The target is a bacterial chemotaxis phosphatase CheX-like domain-containing protein.

Target sequence: MDENLRLVILETFSEVFETMFFVFLEPLEEAPGKEEVIGGRFIEAKISYSGGFNGSFLFYFPWELGKNITINFLGVDEDTVVDRQIIDTAAETANMAIGSLLGKLDPGGTASLAIPQTRVLDDFSPEALMGAAGLCMFSTEFGIFWIVGTHA

Starting nanobody binder, numbered sequentially along the chain: QVQLVESVGGLVQPGDSLRLSCAASGPYVNNYPMAWFRQVPGKEREFVSHILFLGSTRYADSVEGRFTISRDSAKRTVYLQMNTLAPEDTAAYYCAASKYGPPRYADPDEYDSWGQGTLVTVSS

Predicted complex (target, then binder):
Amino acid sequence: MDENLRLVILETFSEVFETMFFVFLEPLEEAPGKEEVIGGRFIEAKISYSGGFNGSFLFYFPWELGKNITINFLGVDEDTVVDRQIIDTAAETANMAIGSLLGKLDPGGTASLAIPQTRVLDDFSPEALMGAAGLCMFSTEFGIFWIVGTHA
Amino acid sequence: QVQLVESVGGLVQPGDSLRLSCAASGPYVNNYPMAWFRQVPGKEREFVSHILFLGSTRYADSVEGRFTISRDSAKRTVYLQMNTLAPEDTAAYYCAASKYGPPRYADPDEYDSWGQGTLVTVSS
Repeated sequence: MDENLRLVILETFSEVFETMFFVFLEPLEEAPGKEEVIGGRFIEAKISYSGGFNGSFLFYFPWELGKNITINFLGVDEDTVVDRQIIDTAAETANMAIGSLLGKLDPGGTASLAIPQTRVLDDFSPEALMGAAGLCMFSTEFGIFWIVGTHA
Repeated sequence: QVQLVESVGGLVQPGDSLRLSCAASGPYVNNYPMAWFRQVPGKEREFVSHILFLGSTRYADSVEGRFTISRDSAKRTVYLQMNTLAPEDTAAYYCAASKYGPPRYADPDEYDSWGQGTLVTVSS
């Protein structure tokens, strides 16, 4: 991944999370230690675009991150939030993050952005993502947020 | 460049219904949060309703249960169905879009693109 592109991604996604959810994303520049890589339940959100630019991004939300951004986003209580709301918030986050990124990278609007696709991963080890080309990681108070993306 | 064009409003009687539409064009507009605001002369723009890409909606307390926002992505159009209209609903109605996310969805300053507005008058 081009270093300038990586910086735009890190800045853009931090702005989205801080502004929309009041959640701080701290970019991780180096691989976390094995004890910091916590597996379990995740939401995978996939979004692609094609045309003047082509790209594909996979967002891996730890469940706790997904739940807490949903509480903030919808103004609901932790006791009343349901799984569907959490999954839908992850999809909206992917849409807004990539839409914001393309607004900076493609002001002419030459690419078409697809509808995000989500799935719940009940027993996921994010260790499988380590070493992937295009990996971006953010430390959050609710776990590490993992992103794998390409842009051409 | 996003462009938003509202349908023609109208003069209606209390209790009537009216549907407004907002045609959107430009890059990535189908993925943007969209909103309706309204403005009475001499007052600030007031939030009416908001719809996200996946269909999640919010409403001002004053219109909840009476107004419904909806979106047809194939037609690139957002609608505001206004039922049980009352004289206090008389205003210029504006369609708005935010291309960078809507952190404060009820704040007009969070929206990047605006239609020209359409007048809805409810007789008293």

All structures and binding effects described here were predicted by computation, and none was measured.

The first variant changed L to K at position 52 and R to M at position 58, both in the binder's CDR2. The starting design could not be placed reliably on the target, so neither residue had known contacts. The variant underperformed in silico and was dropped. Its placement was equally uncertain, leaving no structural explanation.

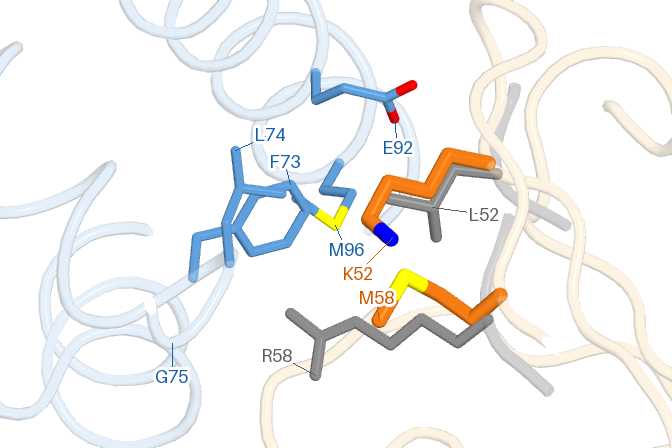
L to K at position 52 and R to M at position 58 with target F73, L74, E92 and M96; close-ups show old side chains in gray, new ones in orange and target residues in blue. Throughout, dashed lines are the polar contacts of just the one model drawn; some don't hold up in repeat predictions, and the text doesn't count them.

Again from the starting design, N became D at position 30 in CDR1 and S became Y at position 56 in CDR2, neither with known contacts. This variant was predicted to bind better and became the incumbent. Y56 lay against target F73, L74, D88 and E92, while D30 made no lasting contact. The aromatic ring plausibly gave CDR2 a foothold on these helices, although the changes were not tested separately.

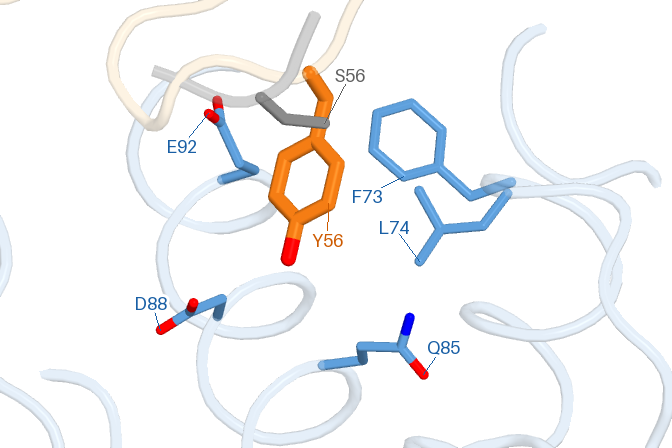
S to Y at position 56 with target F73, L74, D88 and E92.

The next changes were G to V at position 55 and R to V at position 58 in CDR2, and G to D at position 101 in CDR3. G55 had grazed target E92, R58 target F73, and G101 target G99 and S100. The combination was computed to be highly unfavorable and was discarded. The binder lost its defined placement, perhaps because the glycines had allowed loop shapes or a close approach that larger residues could not.

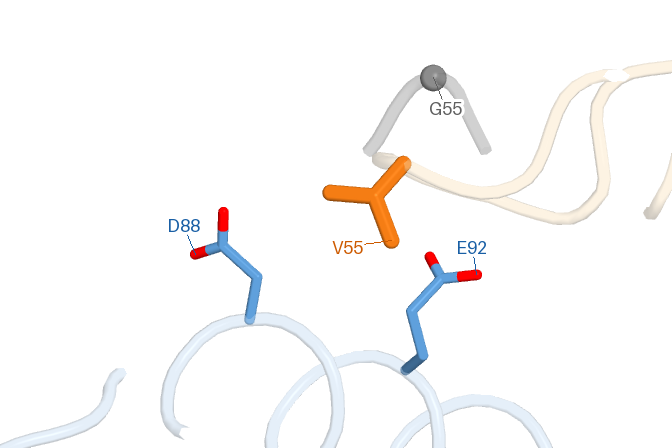
G to V at position 55 with target D88 and E92.

Another variant combined Y to N at position 28, T to A at position 57 and Y to L at position 100. Y28 had rested on target S112, and T57 had no stable partner. Y100 had contacted target G99, L102 and G103 and hydrogen-bonded to the backbone of D106. The variant outperformed the incumbent by a wide margin in silico and replaced it.

N28 now hydrogen-bonded to the backbone of target strand residues A111 and L113, L100 lay on target N95, M96 and G99, and A57 stayed unengaged. Binder N31 gained a hydrogen bond to target N95 and contact with L113, and binder P102 reached target E15. Removing the bulky rings may have let CDR1 and CDR3 settle more closely, with the small amide well suited to exposed strand backbone.

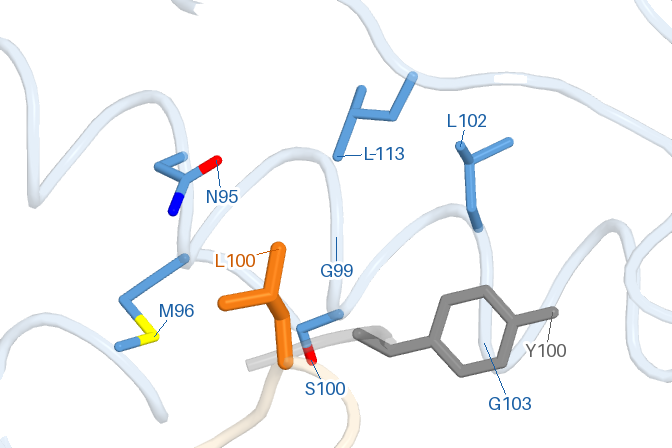
Y to L at position 100 with target N95, M96, G99 and L102.

R to K at position 58 was then paired with P to D at position 102. R58 had hydrogen-bonded to the backbone of target F73, and P102 had leaned on target E15 and T19. The pair was predicted to diminish binding and was not kept. K58 preserved the bond and added packing against F73, whereas D102 only skimmed target M96. Lost proline packing may have mattered in this background, but neither change was isolated.

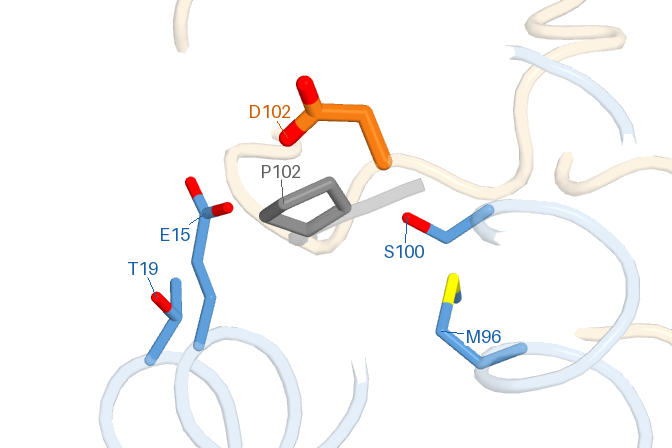
P to D at position 102 with target E15, T19 and M96.

The following variant changed D to P at position 30 and P to T at position 102. D30 had lightly touched target I115, and P102 still lay on target E15 and T19. It proved far inferior by the score, and the incumbent stood. P30 kept the faint I115 contact, T102 only brushed target M96, and binder R58 lost its bond to the target F73 backbone. Moving a proline's rigidity from CDR3 to CDR1 may have shifted the binder's seating.

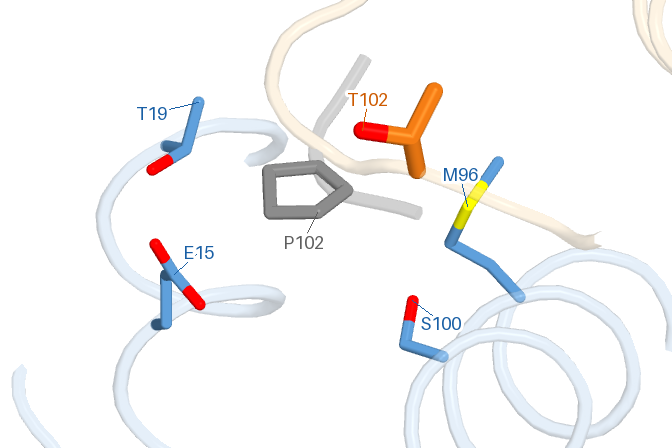
P to T at position 102 with target E15, T19 and M96.

Next, Y to R at position 32 in CDR1 accompanied R to K at position 58. Y32 had no consistent target contact, while R58 was bonded to the target F73 backbone. These changes were computed to be favorable and were carried forward. K58 held the same bond, as expected of another long hydrogen-bond donor, and R32 remained unengaged. Binder P102 exchanged contact with target E15 for M20. These small differences did not clearly explain the gain.

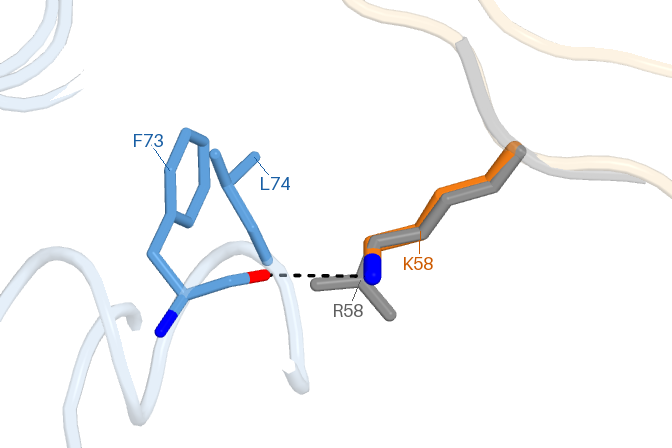
R to K at position 58 with target F73 and L74.

One variant changed all three loops: N to Y at position 28, L to H at position 54 and R to Y at position 104. N28 had bonded to the backbone of target A111 and L113. L54 had packed against target D88 and E92, with its backbone bonded to E92, and R104 had no steady partner. The variant was predicted to bind worse and was set aside.

Y28 contacted target L102, G109 and L113 and hydrogen-bonded to D106. H54 retained its packing and bonded to target E92, Y104 met target T19, and binder P27 reached target G109. However, the strand bonds disappeared, as did the bond from the binder F53 backbone to target E92. The added contacts apparently did not compensate.

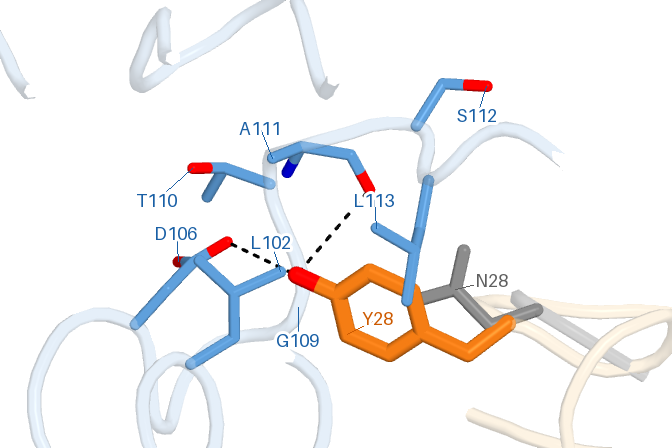
N to Y at position 28 with target L102, D106, G109, A111 and L113.

Within CDR2, L to H at position 54 was tried with Y to K at position 56. L54 had contacted target D88 and E92, and Y56 had lain on target L74 and D88 while hydrogen-bonding to D88. The variant underperformed in silico, leaving the incumbent in place. H54 kept its backbone bond to E92 but packed only against D88. K56 lay on target F73 and L74 without bonding to D88, despite their opposite charges. Binder L100 gained target L113, but binder F53 again lost its bond to E92, suggesting that the neighboring histidine disturbed the loop.

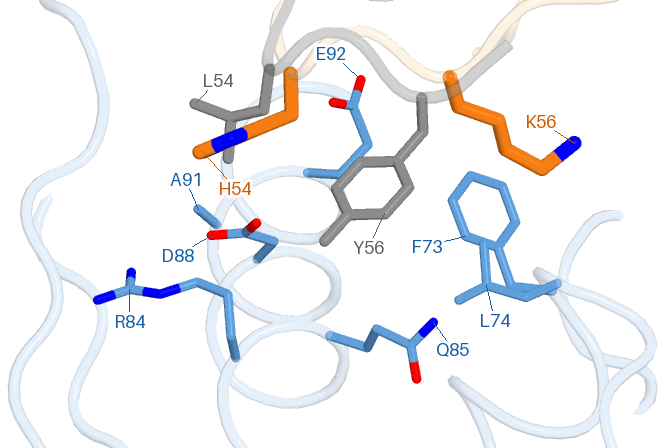
Y to K at position 56 and L to H at position 54 with target F73, L74, D88 and E92.

D to E at position 30 then came with F to Q at position 53. D30 had only grazed target I115. F53 had nestled among target A91, E92, N95, I115 and P116, with its backbone bonded to E92. The result was inferior by the score and was rejected. E30 behaved like D30, while Q53 kept the backbone bond but packed only against N95. A flexible polar side chain probably could not replace the ring between helix and loop.

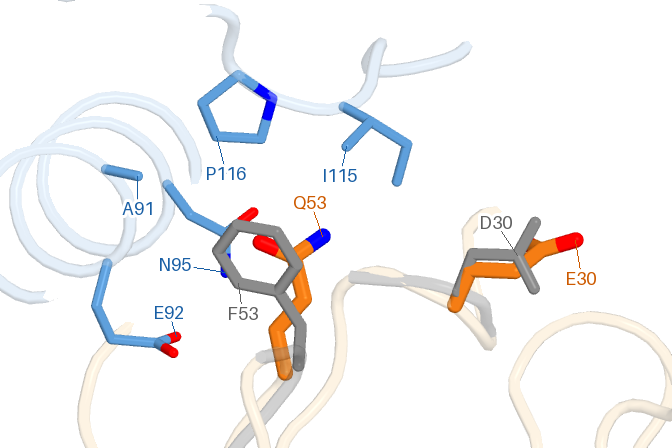
F to Q at position 53 and D to E at position 30 with target A91, E92, N95, I115 and P116.

In CDR3, P to D at position 102 was combined with D to G at position 109. P102 had covered target V16, T19, M20 and M96, whereas D109 had no stable contact. The changes were predicted to boost binding, and the variant became the incumbent. D102 only skimmed M96, and G109 stayed unengaged. Binder K58 gained packing on target F73, and binder L100 on target L102 and L113. D102 had earlier appeared in an unfavorable variant, so its effect probably depended on context, perhaps on flexibility supplied by G109.

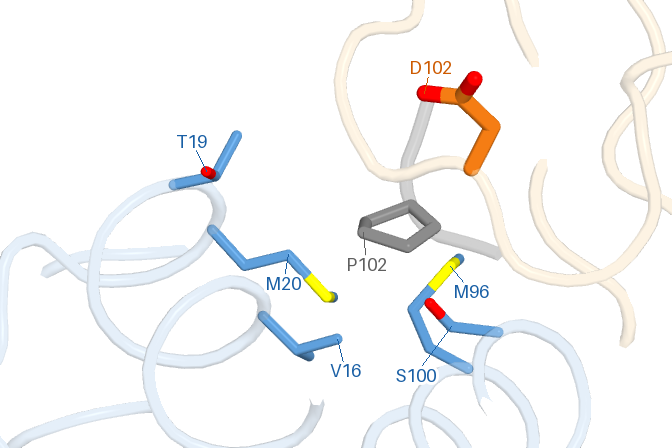
P to D at position 102 with target V16, T19, M20 and M96.

Also in CDR3, S became N at position 98, Y became L at position 105 and A became R at position 106. Of the old residues, only Y105 had touched the target, lightly, at M20 and M96. This variant was superior by the score and was retained. L105 packed against target M96, N98 and R106 found no lasting partners, and binder L100 lost contact with target L102. Leucine may have fitted the nonpolar methionine better than tyrosine, though indirect effects of the other changes could not be excluded.

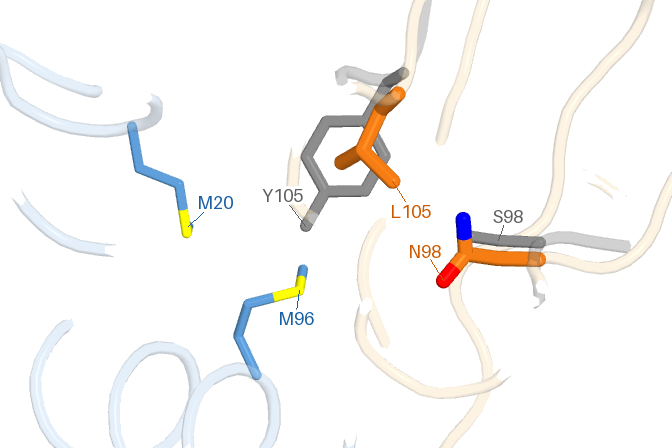
Y to L at position 105 and S to N at position 98 with target M20 and M96.

The next variant carried F to S at position 53 and G to Q at position 101. F53 had filled the site between target A91, E92, N95, I115 and P116, and G101 had brushed target M96, G99 and S100. It was predicted to bind much worse and was discarded. S53 bonded to target E92 through backbone and side chain but lost the ring's packing. Q101 contacted target G103 and bonded through its backbone to S100, and binder L100 gained target N95 and M96.

Elsewhere, binder N28 lost its bond to target A111, and binder K58 and L105 lost their packing on target F73 and M96, respectively. The new hydrogen bonds seemingly could not offset an emptied site and a loosened interface.

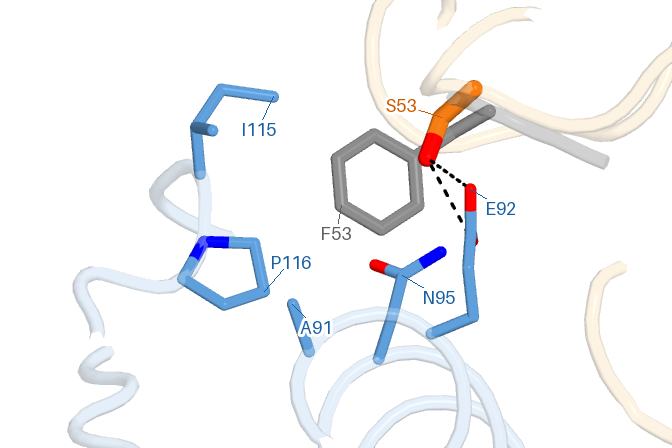
F to S at position 53 with target A91, E92, N95, I115 and P116.

N to Y at positions 28 and 31 was tested with L to I at position 100. N28 had bonded to the target A111 and L113 backbone. N31 had hydrogen-bonded to target N95 and the A114 backbone while resting on L113, and L100 had lain on target G99. The variant underperformed severely in silico and was dropped. No reliable placement remained, plausibly because the tyrosines could not reproduce the short-range bonding of the asparagines.

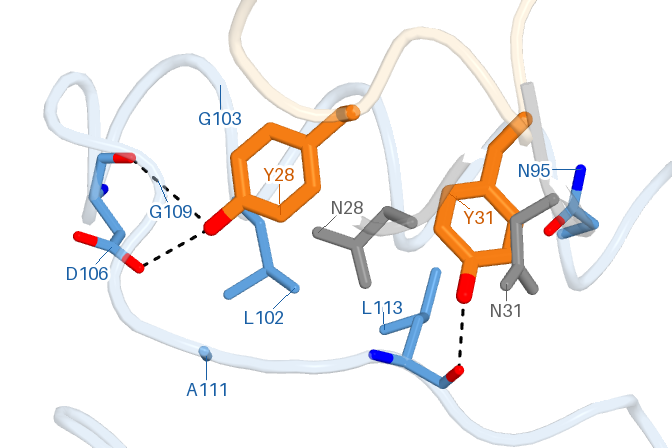
N to Y at positions 31 and 28 with target N95, D106, A111 and L113.

L to V at position 100 was next joined by G to L at position 101. L100 had rested on target G99, and G101 had lightly touched target M96, G99 and S100. The pair was computed to be strongly unfavorable and was not adopted. V100 shifted to target G103, while L101 packed against M96 and G99 and bonded through its backbone to S100. Binder Y56 traded its bond to target D88 for bonds to the Q85 and T89 backbone and contact with F73. Bulk at position 101 may have displaced the binder from the helix.

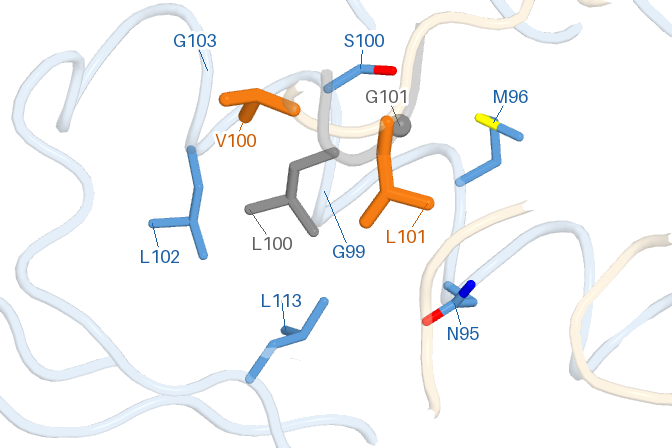
G to L at position 101 and L to V at position 100 with target M96, G99, S100 and G103.

Another CDR2 variant changed F to Y at position 53 and Y to R at position 56. F53 had occupied its site beside target I115 and P116, and Y56 had contacted target L74 and bonded to D88. These changes were predicted to diminish binding sharply, and the incumbent remained. Y53 kept the contacts of F53. R56 lay on target F73, L74 and E92 and bonded to T89 and the Q85 backbone, but not to D88. Losing the aromatic ring and its D88 bond was a plausible cause, as was burying a hydroxyl at position 53.

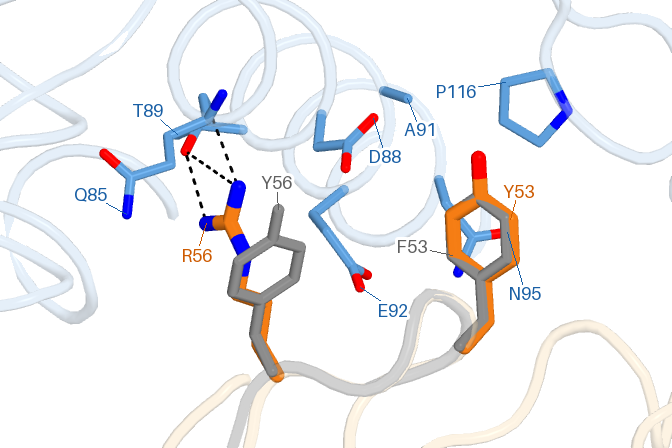
F to Y at position 53 and Y to R at position 56 with target Q85, D88, T89, E92 and P116.

N to V at position 31 was then paired with F to Y at position 53. N31 had bonded to target N95 and A114, and F53 had sat between target A91, E92, N95, I115 and P116. The variant was inferior by the score and was set aside. Y53 again preserved those contacts, and binder L100 regained target L102. V31 kept its backbone bond to N95 and touched target L113 and I115. It could not supply the amide's hydrogen bonds, however, which probably contributed to the decline.

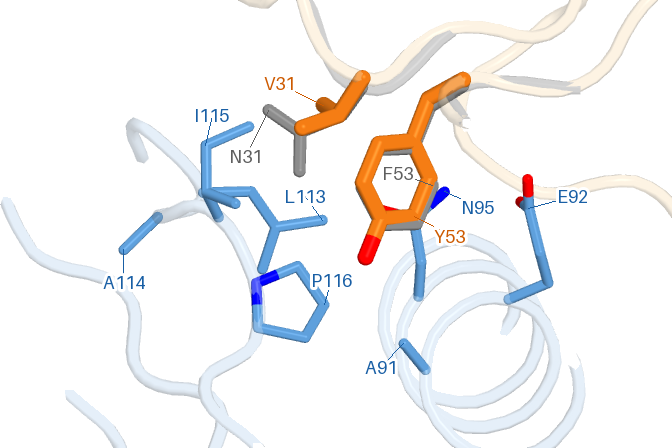
F to Y at position 53 and N to V at position 31 with target E92, N95, L113, A114 and I115.

A further variant changed N to H at position 28, N to A at position 31 and L to P at position 54. The asparagines had bonded to target N95, A111, L113 and A114, and the L54 backbone to target E92. The variant was predicted to bind far worse and was rejected. It could no longer be placed with confidence. Alanine lacks a side-chain amide and proline a backbone NH, so bonding probably suffered in both CDR1 and CDR2.

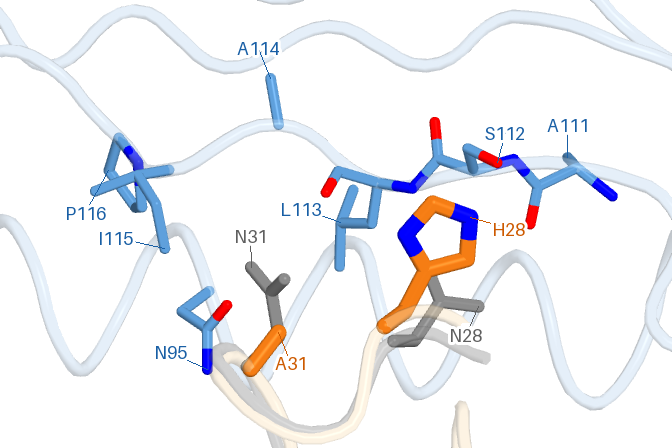
N to H at position 28 and N to A at position 31, laid onto the incumbent's pose, with target N95, A111, L113 and A114.

The best design overall was the incumbent established by the changes at positions 98, 105 and 106. It had a confidently modelled interface and was predicted to bind far better than the start. It carried N28, D30 and R32 in CDR1, Y56, A57 and K58 in CDR2, and N98, L100, D102, L105, R106 and G109 in CDR3.

Best design: QVQLVESVGGLVQPGDSLRLSCAASGPNVDNRPMAWFRQVPGKEREFVSHILFLGYAKYADSVEGRFTISRDSAKRTVYLQMNTLAPEDTAAYYCAANKLGDPRLRDPGEYDSWGQGTLVTVSS

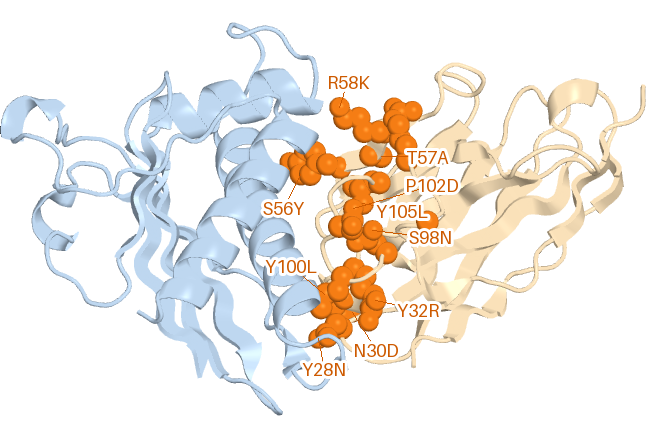
The whole final complex, with the target in pale blue, the binder in pale orange and side chains that differ from the start as orange spheres.

Because changes always came in groups, the preferences at single positions remained inferences. In CDR1, the predictions favored small amides: N28 to bond to the backbone of target A111 and L113, and N31 to bond to target N95 and A114. In CDR2, they favored the nonpolar ring of F53 between target A91, N95, I115 and P116, flanked by L52 and L54, with the F53 and L54 backbone bonded to target E92. Y56 supplied both packing on target L74 and a bond to D88, and K58 reached the target F73 backbone.

In CDR3, the predictions favored leucine at position 100 over target G99, glycine at position 101, and nonpolar P103 and L105 on the target surface formed by V16, T19, M20 and M96. Binder R104 added a salt bridge to target E15, while the preference at position 102 depended on context.

The predictions argued against aromatic or nonpolar replacements for N28 and N31, more polar residues at position 53, histidine or proline at position 54, and basic residues at position 56 despite the acidic target residues nearby. Every variant that replaced binder G55 or G101 also fared much worse in silico. Extra contacts were generally not favored when they came at the cost of the established hydrogen bonds or aromatic packing.